# Side-chain swaps in a nanobody against a universal stress protein

The target, a universal stress protein: MYNTILVPIDISEDDLTHMVIPYVQAHTALNTAKVHFLTVIPSQPYYSSLGLAYSVEMPKMKEFQHAALSKLDEIVKQFKIPADKIQTHAVTGSPKDQILKLAEMVSADLIIIASHKPDISTYLLGSNAAAVVRHAKCPVLVVR

The starting binder, a nanobody of 112 residues: EVQLVESGGGLVQAGGSLRLSCVASGITRPIIFVAWYRQPPGNERDWVATIFGTIKMYADSVKGRFTVSRDNAKNTLYLQMNSLEPEDTATYYCWDMDRKIWGQGTLVTVSS

Modelled complex:
């Protein structure tokens, strides 16, 4: 029985989203769980070969975050969860770090995450799913 | 070894169109989060457009004239440039934001 579920979504990968829908719905069927949907926009702060926080400038990052949040809001309608039971988040940063950070901030008791095979990973979830499993302080359901 | 190669540059008259391509090779996963930059002669690289999934953003100077798109089957990013102006003259680069690599660039010259 889970009360606070974190669901990372790769808004660039419809197939990964479709994979998790039935598993999220199975854990929300009684409408008692709060679900946090998270999409992470990879940031530039680790482009430096020396480990320094360099960035290639991309103007309009705030507008880009708003567009990502709007896309996420559209995607989560497919989960058919009452609006008072969901919250959406769009953040910049490292996907694995942001997933783990939000899980702690909202006291998630389950993370449901899609992953392709490690050798054929998508942009957001292959190696990130492995890192989340390794470091999460709550159960992680990896959908393959 | 991952490489990005731009092509499609050349000389074009003002008001004309060009389509640039950025082909990724040596990759095991698609190019998903990619941008176009341009460097006018004697100037710094300026941001032109970004694509992440279905989300596209453009610099104000090119909005309405340029369109970025992606073909996952070919691991190719495109920049369709319409209504070209002499101020669009620059070397155009693609930048893979996930892999942190630049392409070699392709020169676009717009004559008046």

All complexes were modeled, and all binding outcomes are predictions, not measurements. Numbering runs sequentially along each chain and follows no antibody scheme.

The site included a target helix bearing E63, F64, A67, A68 and K71, a loop from V56 to K60, another from D10 to E13, and strand residues I41, P42 and Y46. At the start, the binder's CDR2 gathered around target F64, while its F33, in CDR1, lay against target I41, P42 and F64. Framework residues met the target's V56–K60 loop, and CDR3 reached target Y46 and V56.

## 1. F33Y+F52S+G53D

According to the prediction, the F33Y+F52S+G53D variant bound far worse than the starting design, which remained the running best. Binder F33 and F52 had both rested on target F64, with F52 also covering target I11 and S12, and binder G53 had grazed S12. The variant could not be placed reliably. Loss of the ring at 52 was a plausible cause, but the swaps were not separated.

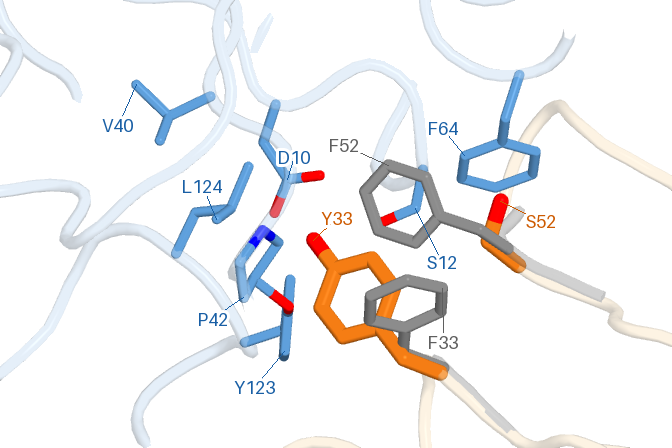
F33Y and F52S laid onto the earlier pose near target S12, P42 and F64, with old side chains gray, new ones orange and target residues blue. Here and below, any dashes link polar atoms that lie close in one sampled model; the text goes by what most predictions agree on, which may be fewer bonds.

## 2. T28L

For predicted binding, T28L was about neutral, and it was not kept. This CDR1 threonine had brushed target D119 and I120, and leucine brushed only I120, apparently finding little surface to bury.

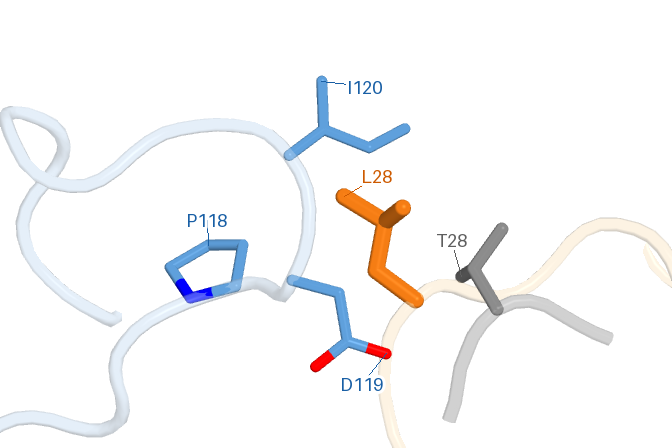
T28L beside target P118, D119 and I120.

## 3. F52I+Y58L

As a result of F52I+Y58L, computed affinity fell sharply, and the pair was dropped. In CDR2, F52 had fitted against target I11, S12 and F64, and the backbone of Y58 had hydrogen-bonded to target K60. No dependable pose emerged. Branched isoleucine may have been a poor substitute for a flat ring, though Y58L could also have been responsible.

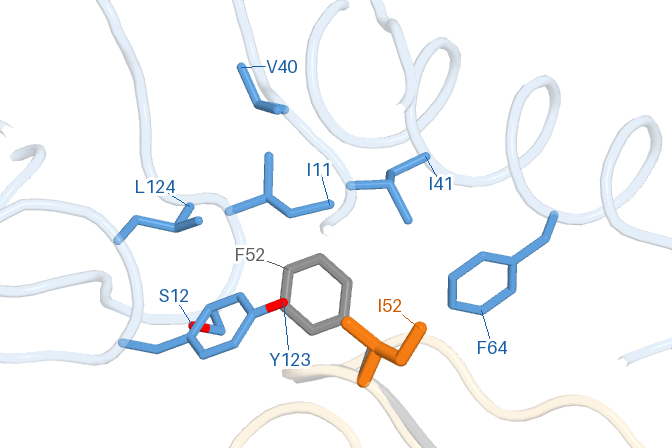
F52I laid onto the earlier pose near target I11, S12 and F64.

## 4. G53N+T54V+Y58R

Modeled binding after G53N+T54V+Y58R was far worse than that of the running best, which stood. Binder G53 and T54 had only skimmed target S12 and K71, respectively, and the new placement was too uncertain to read. Arginine at 58 might have been repelled by target K60, but it was not tested alone.

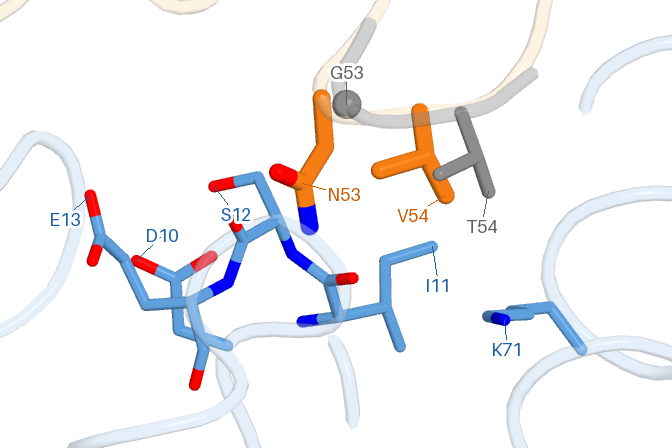
G53N and T54V laid onto the earlier pose near target I11, S12 and K71.

## 5. T54S

T54S yielded a binder predicted to grip about as firmly as the running best, and it was not retained. Serine, like threonine, made only glancing contact with target K71, suggesting that the methyl group contributed little here.

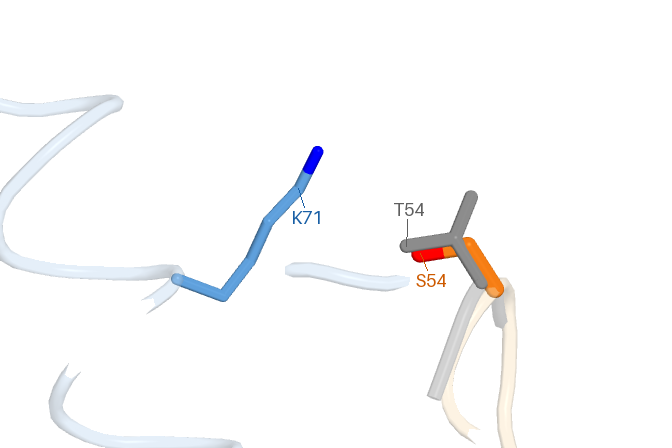
T54S beside target K71.

## 6. P30R+F52Y

P30R+F52Y made predicted binding stronger, and this variant became the running best. In CDR1, P30 had lacked a steady partner, whereas arginine formed a salt bridge with target E13. Tyrosine at 52 preserved the ring's packing against target I11, S12 and F64 and added a hydrogen bond to target D10. Both swaps thus complemented the same acidic loop, and either could have supplied the gain.

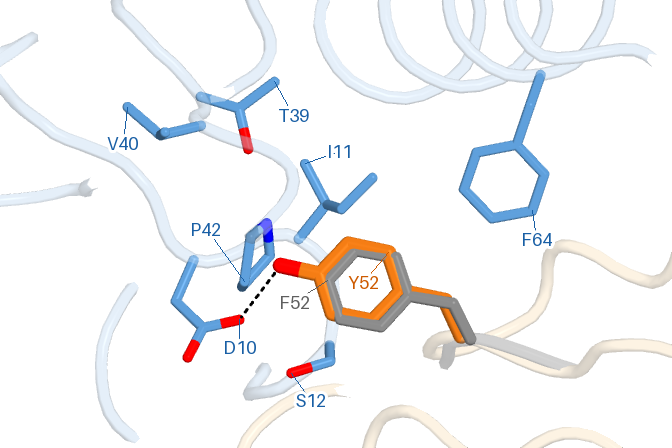
F52Y among target D10, I11, S12 and F64.

## 7. K100G

According to the prediction, the K100G variant bound better than the running best and replaced it. The CDR3 lysine had lain against target Q44 and Y46, while glycine scarcely reached Y46. The contacts did not explain the gain, although glycine may have let the loop adopt a more comfortable shape.

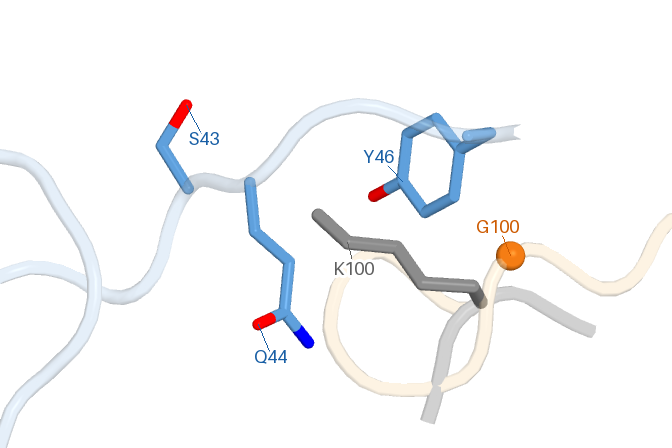
K100G near target S43, Q44 and Y46.

## 8. I55F+M57I

For modeled binding, I55F+M57I was highly detrimental, and it was discarded. Binder I55 had sat on F64, A67 and A68 of the target helix, and phenylalanine additionally reached target I11 and K71. Isoleucine at 57 kept target F64 but lost E63.

The pose also shifted, and binder Y37 and W95 lost their packing against target V56 and Y46, respectively. Added bulk or branching against the helix may have levered the binder away from contacts elsewhere.

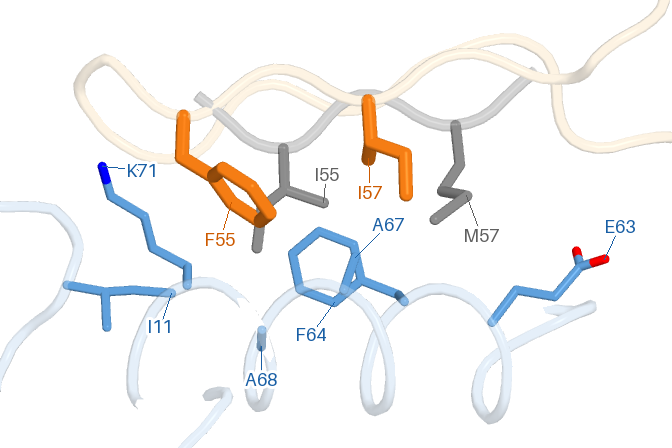
I55F and M57I against target I11, E63, F64, A67, A68 and K71.

## 9. G53A+T54D

As a result of G53A+T54D, predicted affinity increased, and both swaps were carried forward. Two CDR2 positions that had hardly touched the target now engaged it: alanine nestled against target I11 and S12, and aspartate formed a salt bridge with target K71. The methyl group probably filled a small gap, and the carboxylate offered a charge that threonine and serine lacked, but their shares were unresolved.

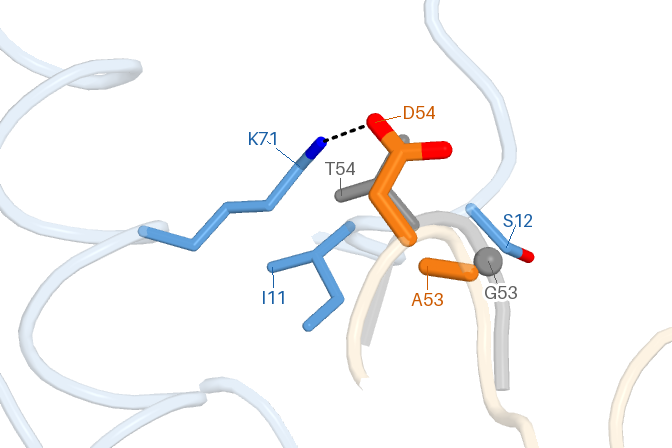
G53A and T54D near target I11, S12 and K71.

## 10. F33Y

Computed binding after F33Y was worse than that of the running best, so phenylalanine stayed. The ring still met target I41 and P42 but lost target M58, and binder M97 lost its backbone hydrogen bond to target Y46. Binder K63 no longer lay near the like charge of target K60, which evidently did not compensate. The added hydroxyl seemed ill suited to this nonpolar patch.

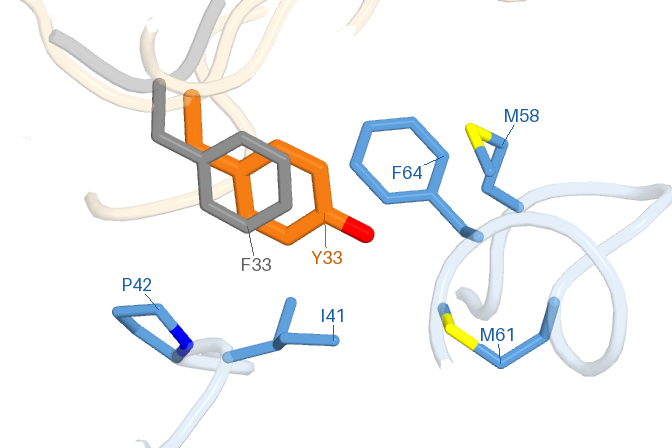
F33Y among target I41, P42, M58 and F64.

## 11. T50N+M57A

T50N+M57A yielded a binder expected to grip far less firmly than the running best, and it was set aside. In CDR2, asparagine retained threonine's contacts with target M58 and F64 and added a hydrogen bond to the backbone of target P59. Alanine kept target F64 but lost E63.

Binder F33, A35 and M97 gained packing, though M97 lost its backbone bond to target Y46. Removing methionine's bulk or burying a polar amide may have outweighed the new contacts.

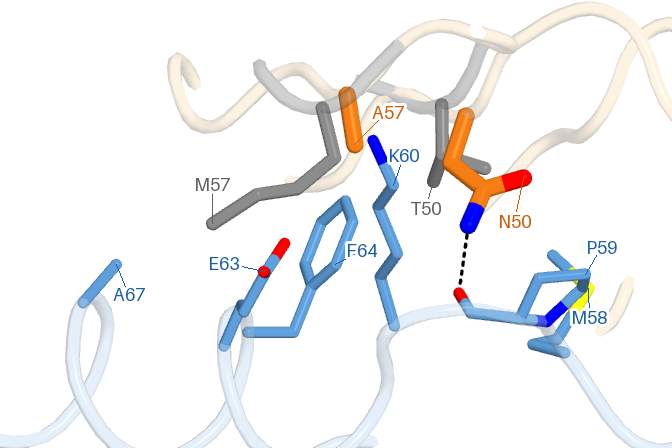
T50N and M57A near target M58, P59, E63 and F64.

## 12. T28G

T28G made predicted binding essentially no different, and the running best stood. Neither residue held a lasting target contact. Binder R30 lost a hydrogen bond to the backbone of target S12, and binder F33 lost target M58, without evident cost.

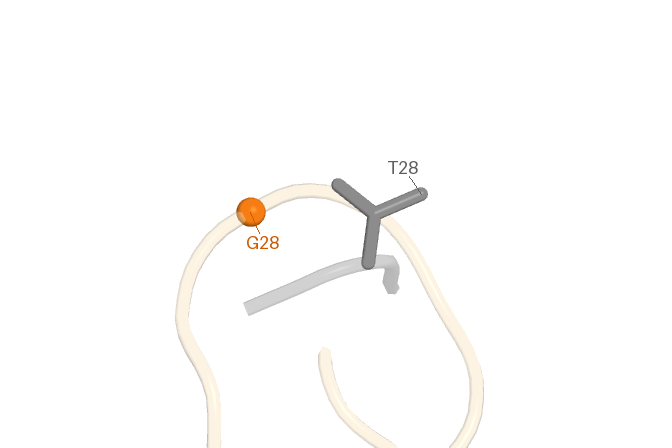
T28G, with the old binder laid onto the new pose and no target residue close enough to draw.

## 13. R29A+F33Y

According to the prediction, the R29A+F33Y variant bound worse than the running best, and it was not adopted. Alanine gave up a faint CDR1 contact with target Y123, and tyrosine exchanged target M58 for F64. Binder R30 lost its bond to target S12, and binder Y52 and W95 lost packing on target P42 and V56, respectively. Since F33Y had been unfavorable alone, it was the likelier cause.

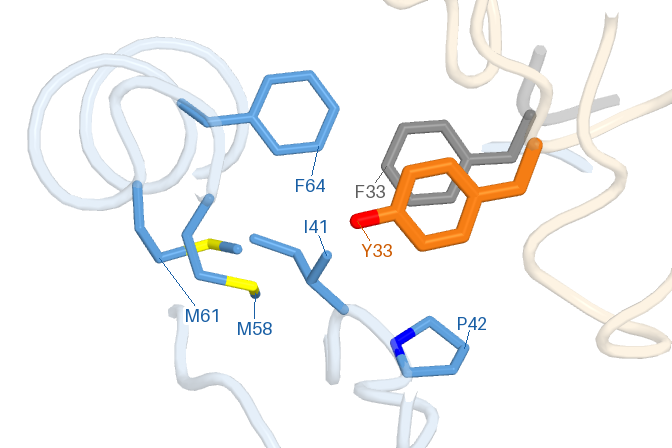
F33Y beside target I41, P42, M58 and F64.

## 14. I32T+M97Q+D98L

For predicted binding, I32T+M97Q+D98L was beneficial, and it became the running best. In CDR1, threonine settled against target S12, which isoleucine had only brushed. In CDR3, glutamine kept the backbone hydrogen bond to target Y46, added another to that residue and packed against target M58. Leucine covered target P42, a nonpolar ring that aspartate had hardly reached.

Binder G100 also gained a backbone hydrogen bond to target Y54, and binder K63 was no longer close to target K60. Better matching of polar and nonpolar surfaces probably helped, though no swap was isolated.

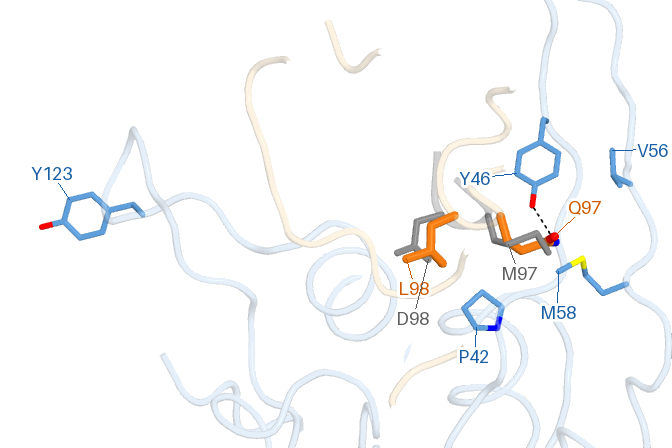
M97Q and D98L near target P42, Y46 and M58.

## 15. T32Y+Y52D

As a result of T32Y+Y52D, computed affinity dropped steeply, and neither swap was kept. Binder T32 had contacted target S12, and binder Y52 had lain among target I11, I41, P42 and F64. No trustworthy pose was found. A carboxylate would be expected to suit that nonpolar cluster poorly, and tyrosine at 32 may have crowded the target loop.

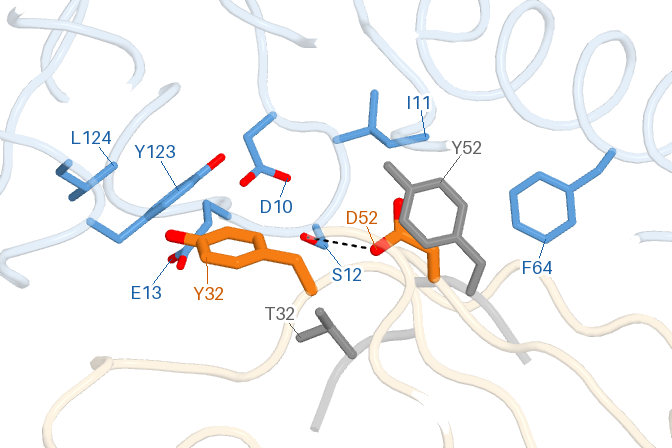
T32Y and Y52D laid onto the site beside target D10, I11, S12, E13 and F64.

## What the predictions favored

The best design was variant 14, which carried P30R+I32T+F52Y+G53A+T54D+M97Q+D98L+K100G. It had a confidently modeled interface and was predicted to bind far better than the start.

Its sequence: EVQLVESGGGLVQAGGSLRLSCVASGITRRITFVAWYRQPPGNERDWVATIYADIKMYADSVKGRFTVSRDNAKNTLYLQMNSLEPEDTATYYCWDQLRGIWGQGTLVTVSS

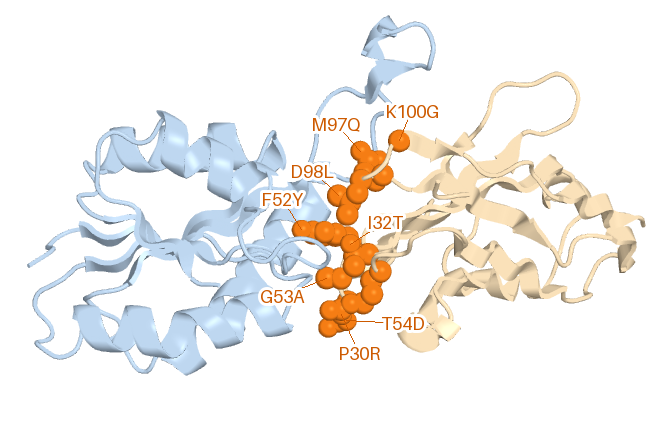
The whole final complex, with the target pale blue, the binder pale orange and side chains that differ from the start as orange spheres.

The predictions favored a largely nonpolar center over target I11, I41, P42, M58 and F64, supplied by phenylalanine at binder position 33, an aromatic ring at 52, and T50, I55 and M57. Binder framework residues Y37, W47, D60 and W102, never varied, held the target's V56–K60 loop.

Around that center, the favored combinations placed arginine at binder position 30 opposite target E13, aspartate at 54 opposite target K71, and compact side chains at 32 and 53 against target S12. In CDR3 they placed hydrogen-bonding glutamine at 97 by target Y46 and leucine at 98 on target P42. Glycine at 100 was the only gain shown by a single swap, and position 28 tolerated both replacements tried.

The predictions disfavored tyrosine at binder position 33. Every variant that removed the ring at 52, replaced M57 or replaced Y58 also fared far worse, although each carried other swaps. Extra local contacts were no guarantee of stronger predicted binding when the rest of the interface was disturbed.